Mutations of a minibinder against a Pelobates pyrin domain-containing protein

The binder covers a mostly helical surface on a pyrin domain-containing protein from Pelobates. The surface joins the start of the target's chain and its first helix to helical stretches further along, and it mixes nonpolar patches with charged and polar side chains. The binder is a three-helix miniprotein of 68 residues. All structures and binding outcomes described here are computed predictions, and none comes from an experiment.

Target sequence: MARTTRGLILSALEDLLEVDFRRFKNHLNDATIITGFGPIPRGRLENADRMDTANIVYNHFSERNSLIATIITLEAIDQRSLADRLRNEIPANYQADLR

Starting binder sequence: SEELRRRKAELANKLEAGFEAMDRKLLAGEGGSDEEFRALVRDVLEEARRVGISEEEARRILREVMMQ

Predicted starting complex, target first:
């Protein structure tokens, strides 16, 4: 079981089919997921594998927000089971930030 | 072999040290760096190739360290 923020994000991305991983990256590029954080530019994501993407999300949103952003993005691409799993691994006070 | 196991442990230690250094910078208020992460991964994969560890095994080690 992953114990670091980057590891939690990576674990979720590893469970995505390739087509769903591409959808994940497209959503990061297309949307404002958390108010105050812009979309991640396509140039950062274009050739990023799952490990790269986990690090990019971590850097872009920072620690707590990166987990929240990952959950929101998984929900947006209809990956509710993965989103729910990740929600179960975060302290409840982080979830209050989801608005 | 014993030497191969030792070399794998050395890769894992390098990764752990690299992640710790990146995390220290974040705690100090410095932004994260995509290139620093990519450079760490690149350096570990190059070292693995040099000592005879397959890229597949080196990426497995990286994943394990990243998830700890």
């Amino acid at each position: 079981m992953a114990r670091t923020t980057r590891g939690l994000i990576l674990s979720a991305l590893e469970d995505l089919l390739e087509v769903d991983f591409r959808r994940f990256k497209n959503h990061l590029n297309d949307a404002t997921i958390i108010t105050g954080f812009g979309p991640i530019p396509r140039g950062r994501l274009e050739n990023a594998d799952r490990m790269d993407t986990a690090n990019i999300v971590y850097n872009h949103f920072s620690e707590r927000n990166s987990l929240i952003a990952t959950i929101i993005t998984l929900e947006a691409i209809d990956q509710r089971s993965l989103a729910d799993r990740l929600r179960n691994e975060i302290p409840a006070n982080y979830q209050a930030d989801l608005r | 072999s014993e030497e191969l196991r030792r070399r794998k442990a050395e890769l894992a230690n390098k990764l752990e040290a690299g992640f710790e250094a990146m995390d220290r910078k974040l705690l100090a208020g410095e932004g994260g760096s995509d290139e620093e992460f990519r450079a760490l991964v690149r350096d570990v994969l190059e070292e693995a190739r040099r000592v005879g560890i397959s890229e597949e095994e080196a990426r497995r080690i990286l994943r394990e360290v990243m998830m700890q």

In the starting model, the binder's first helix forms a salt bridge from Asp23 to target Arg6 and rests Leu26 against target Tyr58. On its second helix, Asp34 and Arg38 pair with target Arg44 and Asp52, respectively, while Phe37 lies against target Met51 and Asn55. Its third helix brings Leu62 and Arg63 to target Met51, and Met66 and Met67 to the target's N-terminal segment and first helix. Every mutation is made in the binder, and each mutant is compared with the reference, the best design up to that point, which is initially the starting design.

Arg63Ala ranks far lower than the reference. Binder Arg63 forms a salt bridge with target Glu14 and lies against both that residue and Met51. Alanine has neither the charge nor the reach for this, which may account for the loss, although the mutant cannot be placed reliably on the target and its contacts are unknown.

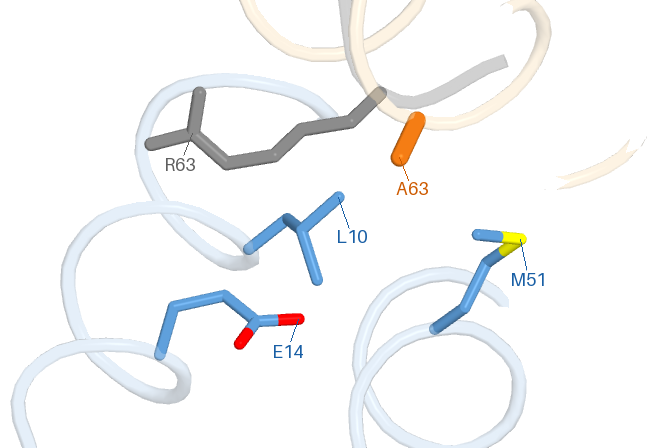
Arg63Ala is shown with target Leu10, Glu14 and Met51, with the old side chain in gray, the new one in orange and target residues in blue. Dashes in these pictures mark polar contacts in a single prediction; a bond that most other predictions lack is treated as absent in the text.

Phe19Tyr ranks lower. Phe19, on the binder's first helix, only grazes target Arg6, and tyrosine adds a hydroxyl to the tip of its ring. The site may have little room for a larger, more polar group, but the mutant's placement is uncertain and so faint a contact explains little.

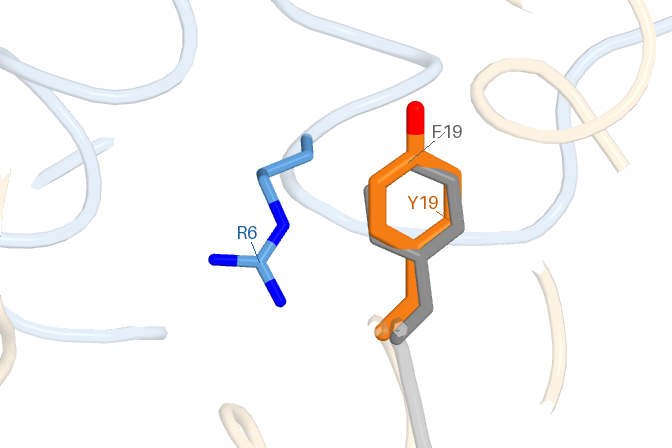
Phe19Tyr is shown with target Arg6.

Asp34Glu places lower than the reference. Binder Asp34 forms a salt bridge with target Arg44, and glutamate carries the same charge on a side chain one carbon longer. No dependable binding arrangement emerges for the mutant, so the fate of the bridge is unclear, but the result suggests that charge alone is not enough here.

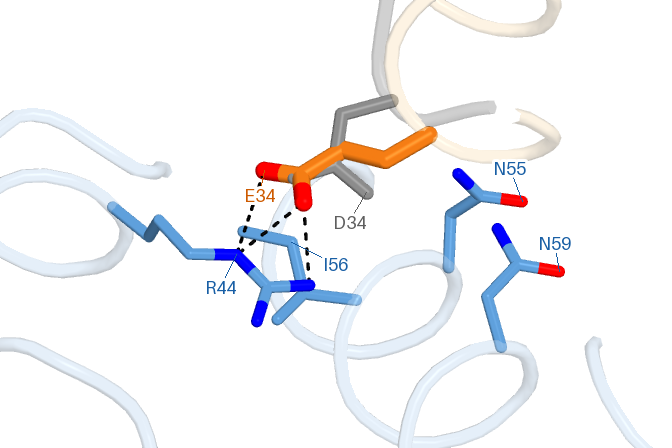
Asp34Glu is shown with target Arg44, Asn55, Ile56 and Asn59.

With Arg63Leu, the design ranks far lower. Leucine offers a nonpolar surface that could in principle meet target Met51, but it cannot pair with Glu14 as arginine does. The mutant's position on the target is again unresolved, and hydrophobic bulk appears to be a poor substitute for the long, positive side chain.

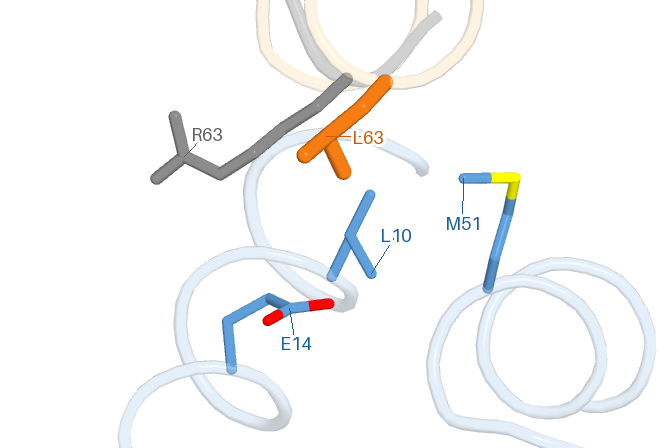
Arg63Leu is shown with target Leu10, Glu14 and Met51.

Asp34Trp falls far lower in the ranking. It removes the negative charge that pairs with target Arg44 and puts a large ring at the start of the binder's second helix. The prediction gives no trustworthy placement, and either the lost charge or the added bulk could be responsible.

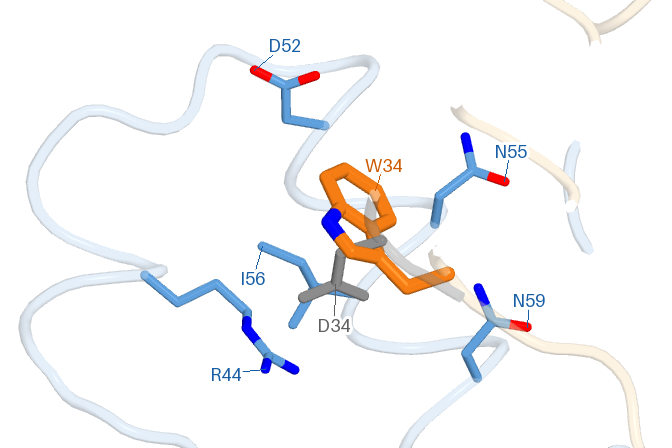
Asp34Trp is shown with target Arg44, Asp52, Asn55, Ile56 and Asn59.

Arg63Tyr ranks lower, though by less than the alanine and leucine mutants. Tyrosine is long and can donate a hydrogen bond, which might partly stand in for arginine, but the modelled complex is too uncertain to show this. All three replacements lack a positive charge, pointing to the salt bridge with target Glu14 as the likely value of Arg63.

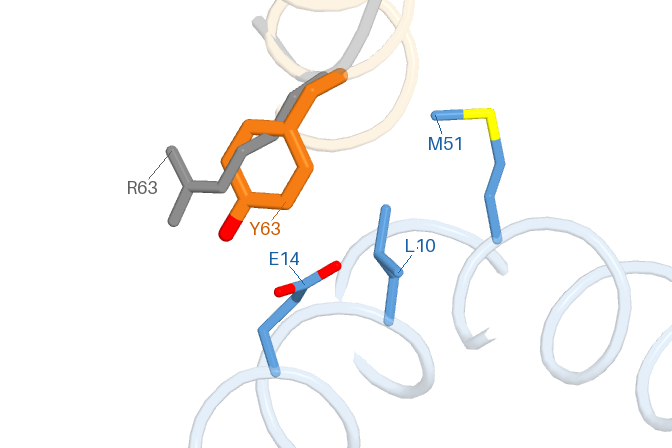
Arg63Tyr is shown with target Leu10, Glu14 and Met51.

Phe37Trp ranks far higher and becomes the reference. Phe37, on the binder's second helix, lies against target Met51 and Asn55. Tryptophan keeps those contacts, extends to target Asp52 and forms a hydrogen bond with it. Its indole combines a broad nonpolar face with an NH donor that phenylalanine lacks, which plausibly suits a site where a methionine sits beside an acid. The gain comes even though binder Arg38 loses its salt bridge with Asp52 and binder Arg63 loses contact with Met51.

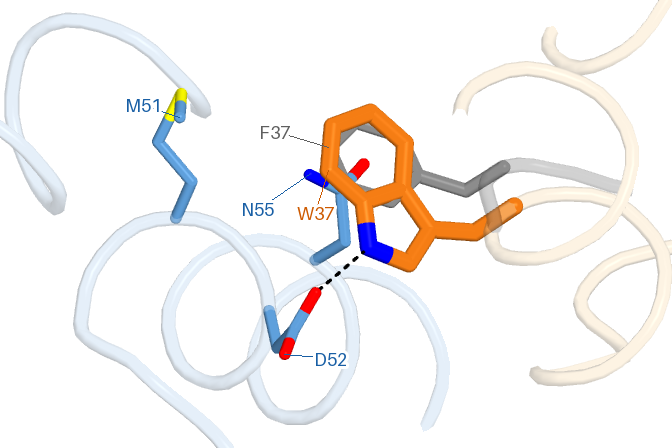
Phe37Trp is shown with target Met51, Asp52 and Asn55.

Leu26Tyr, made on the Trp37 design, ranks far lower. Binder Leu26 rests against the ring of target Tyr58. The new tyrosine keeps that contact, reaches on to target Ser62 and Glu63, and forms a hydrogen bond to the Glu63 backbone. These added contacts do not explain the fall. One possibility is that a side chain longer than leucine disturbs the fit at this edge of the interface.

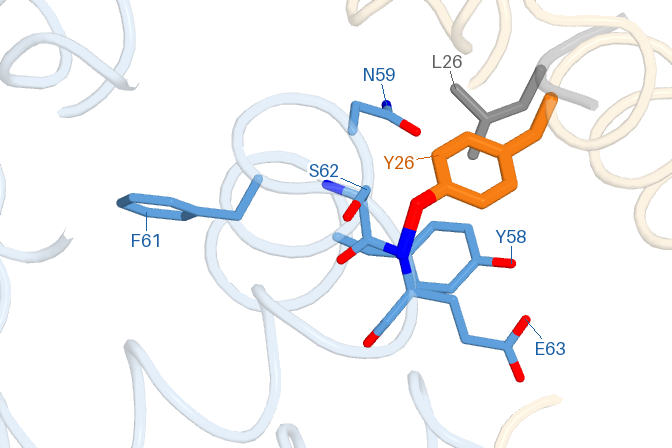
Leu26Tyr is shown with target Tyr58, Asn59, Phe61, Ser62 and Glu63.

Ser33Thr ranks about level with the reference and is not kept. Ser33, in the loop between the binder's first two helices, just brushes target Asn59. Threonine retains a hydroxyl and adds a methyl group, making fuller contact with Asn59 but bringing no evident benefit.

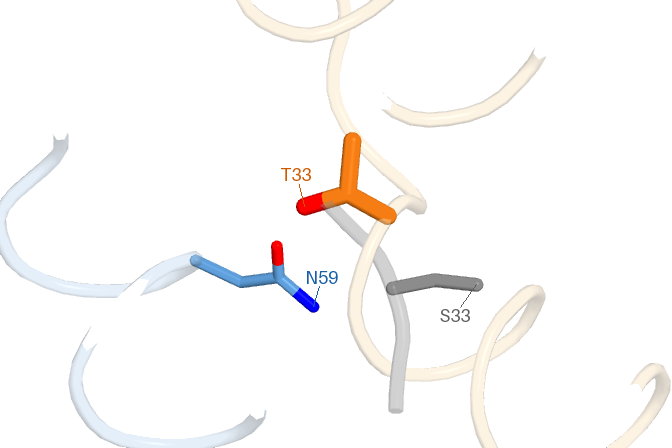
Ser33Thr is shown with target Asn59.

Met67Ile comes out lower. Near the binder's C-terminus, Met67 lies along target Ala2, Gly7, Leu10 and Ser11, and its backbone forms a hydrogen bond with that of target Arg3. Isoleucine retains only the Leu10 contact, and a new contact between binder Met66 and target Ala54 does not make up the difference. The flexible, unbranched methionine probably follows this surface better than a shorter side chain that branches near the backbone.

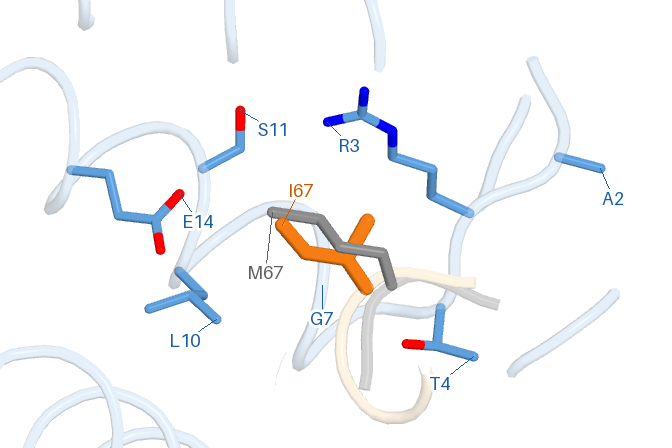
Met67Ile is shown with target Ala2, Arg3, Thr4, Gly7, Leu10, Ser11 and Glu14.

Asp34Glu, now tested with Trp37 present, ranks lower. This time the contacts can be read: glutamate keeps the salt bridge with target Arg44 and lies against Arg44 and Ile56, while binder Arg38 regains its bridge with target Asp52. Nothing in these contacts accounts for the drop. Since glutamate trails aspartate in both backgrounds, the shorter and less flexible acid seems to suit the site better.

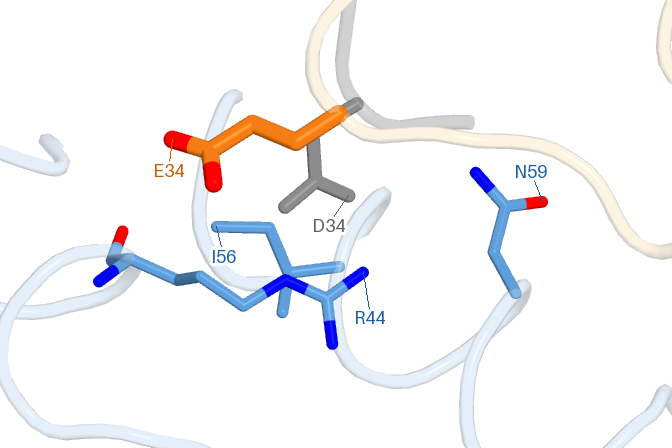
Asp34Glu in the Trp37 design is shown with target Arg44, Ile56 and Asn59.

Gly32Val ranks higher and is carried forward with Trp37 as the new reference. Gly32, in the binder's loop, has no side chain and makes only marginal contact with target Asn59. Valine sits against Asn59, and nearby binder residues also gain contacts, Leu26 with Asn59 and Asp34 with target Arg44. A compact branched side chain may fill a small gap and steady the loop, letting its neighbours settle against the target.

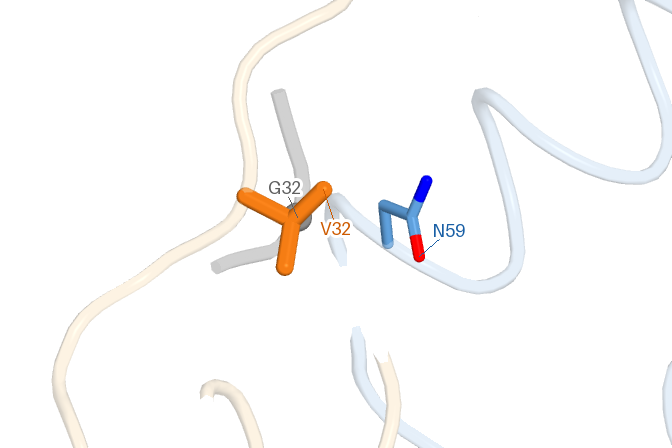
Gly32Val is shown with target Asn59.

Leu26Met ranks far lower than this new reference. Methionine keeps leucine's contacts with target Tyr58 and Asn59 and extends to target Ser62. Elsewhere, binder Gln68 gains a backbone hydrogen bond with target Thr4, but Met66 loses its own bond to Thr4, Met67 leaves target Ala2, and Asp23 no longer rests against target Tyr58. Both replacements for Leu26 reach Ser62 and both fare poorly, which suggests that extra length here unsettles the binder's fit.

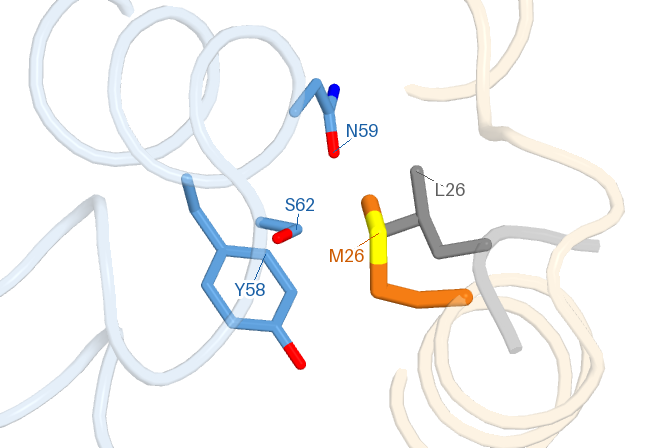
Leu26Met is shown with target Tyr58, Asn59 and Ser62.

For Phe19Trp, the ranking is far lower. In the current reference, binder Phe19 lies against target Arg6, whereas the mutant cannot be positioned with any certainty. Together with the tyrosine result, this suggests a site that accommodates a plain phenyl ring better than a larger ring bearing a polar group.

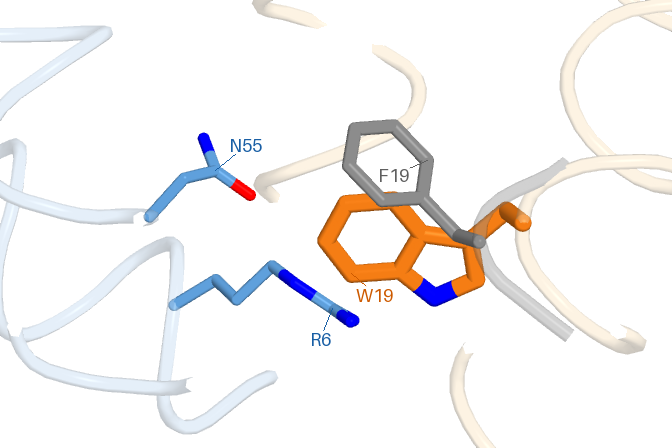
Phe19Trp, laid onto the earlier design's pose, is shown with target Arg6 and Asn55.

Asp23Phe ranks far lower. In the reference, binder Asp23 forms a salt bridge with target Arg6 and a hydrogen bond with target Tyr58, against which it also rests. Phenylalanine can form neither bond and needs more room. The mutant has no reliable placement, so the cause is inferred, but a small acid appears well matched to these polar partners.

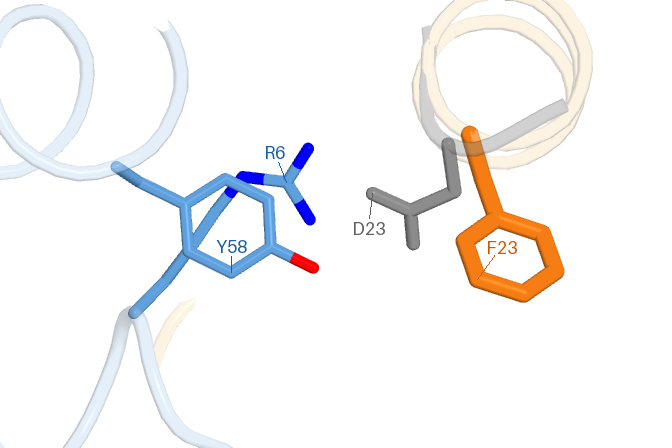
Asp23Phe, laid onto the earlier design's pose, is shown with target Arg6 and Tyr58.

Trp37Phe, which restores the original residue while keeping Val32, drops far lower. Phenylalanine retains only the contact with target Asn55, giving up Met51, Asp52 and the hydrogen bond. Binder Asp34 also lies less closely against target Arg44, and binder Met67 leaves target Ala2. The reversal shows that tryptophan still matters with Val32 present, although it does not separate the effect of ring size from that of the hydrogen bond.

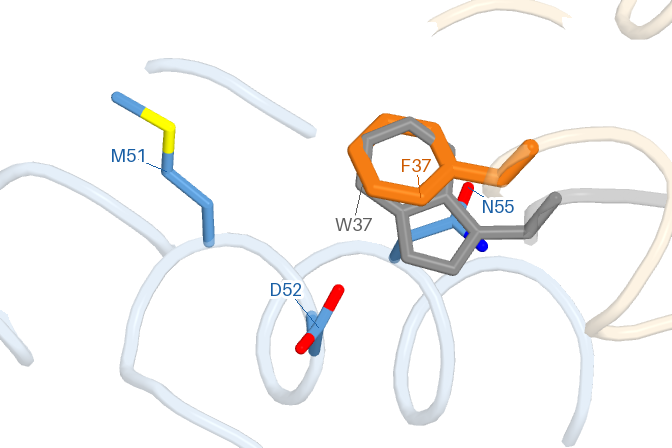
Trp37Phe is shown with target Met51, Asp52 and Asn55.

Val32Ile ranks far lower. Isoleucine touches target Asn59 just as valine does, while binder Asp23 no longer rests against target Tyr58. This modest change in contacts does not fully explain so large a fall. With valine ahead of both glycine and isoleucine, the position seems to have a narrow size preference.

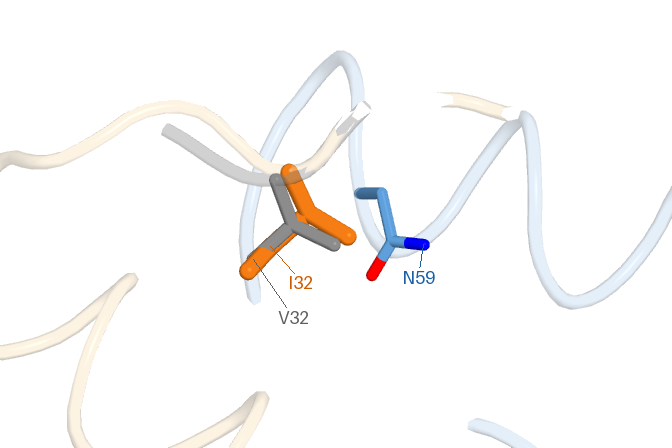
Val32Ile is shown with target Asn59.

The best design overall is Gly32Val + Phe37Trp. It ranks far higher than the starting design, and its interface is predicted with confidence.

Final binder sequence: SEELRRRKAELANKLEAGFEAMDRKLLAGEGVSDEEWRALVRDVLEEARRVGISEEEARRILREVMMQ

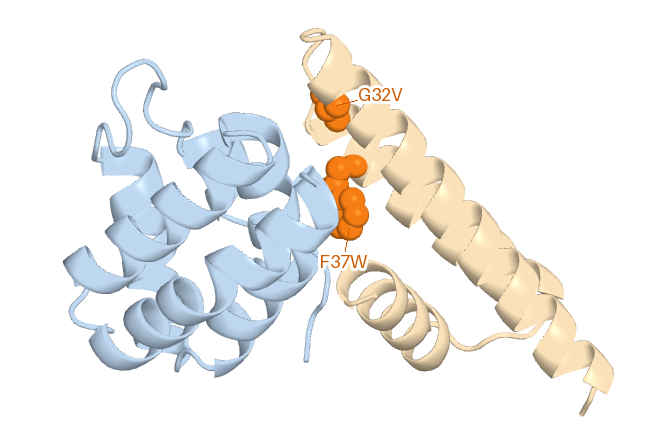
The whole final complex is shown with the target in pale blue, the binder in pale orange and the side chains of Gly32Val + Phe37Trp as orange spheres.

Against this target, the predictions favor tryptophan at binder position 37, where it covers target Met51 and Asn55 and forms a hydrogen bond with Asp52. They also favor complementary charges around it: aspartate at binder position 23 for target Arg6 and Tyr58, aspartate at 34 for target Arg44, and arginine at 63 for target Glu14. The nonpolar positions appear to need closely matched sizes, with phenylalanine at 19 against target Arg6, leucine at 26 against target Tyr58 and Asn59, valine at 32 against target Asn59, and methionine at 67 along the target's N-terminal segment and first helix. Binder Leu62 and Met66 also meet target Met51 but are untested, and position 33 accepts serine or threonine.

The predictions disfavor removing the charge at 23, 34 or 63, lengthening the acid at 34, using isoleucine at 67, and extending the side chains at 19, 26 or 32 beyond those of the final design. Added contacts are not a sufficient guide to predicted binding on this surface, since several mutants touch more of the target and still rank lower.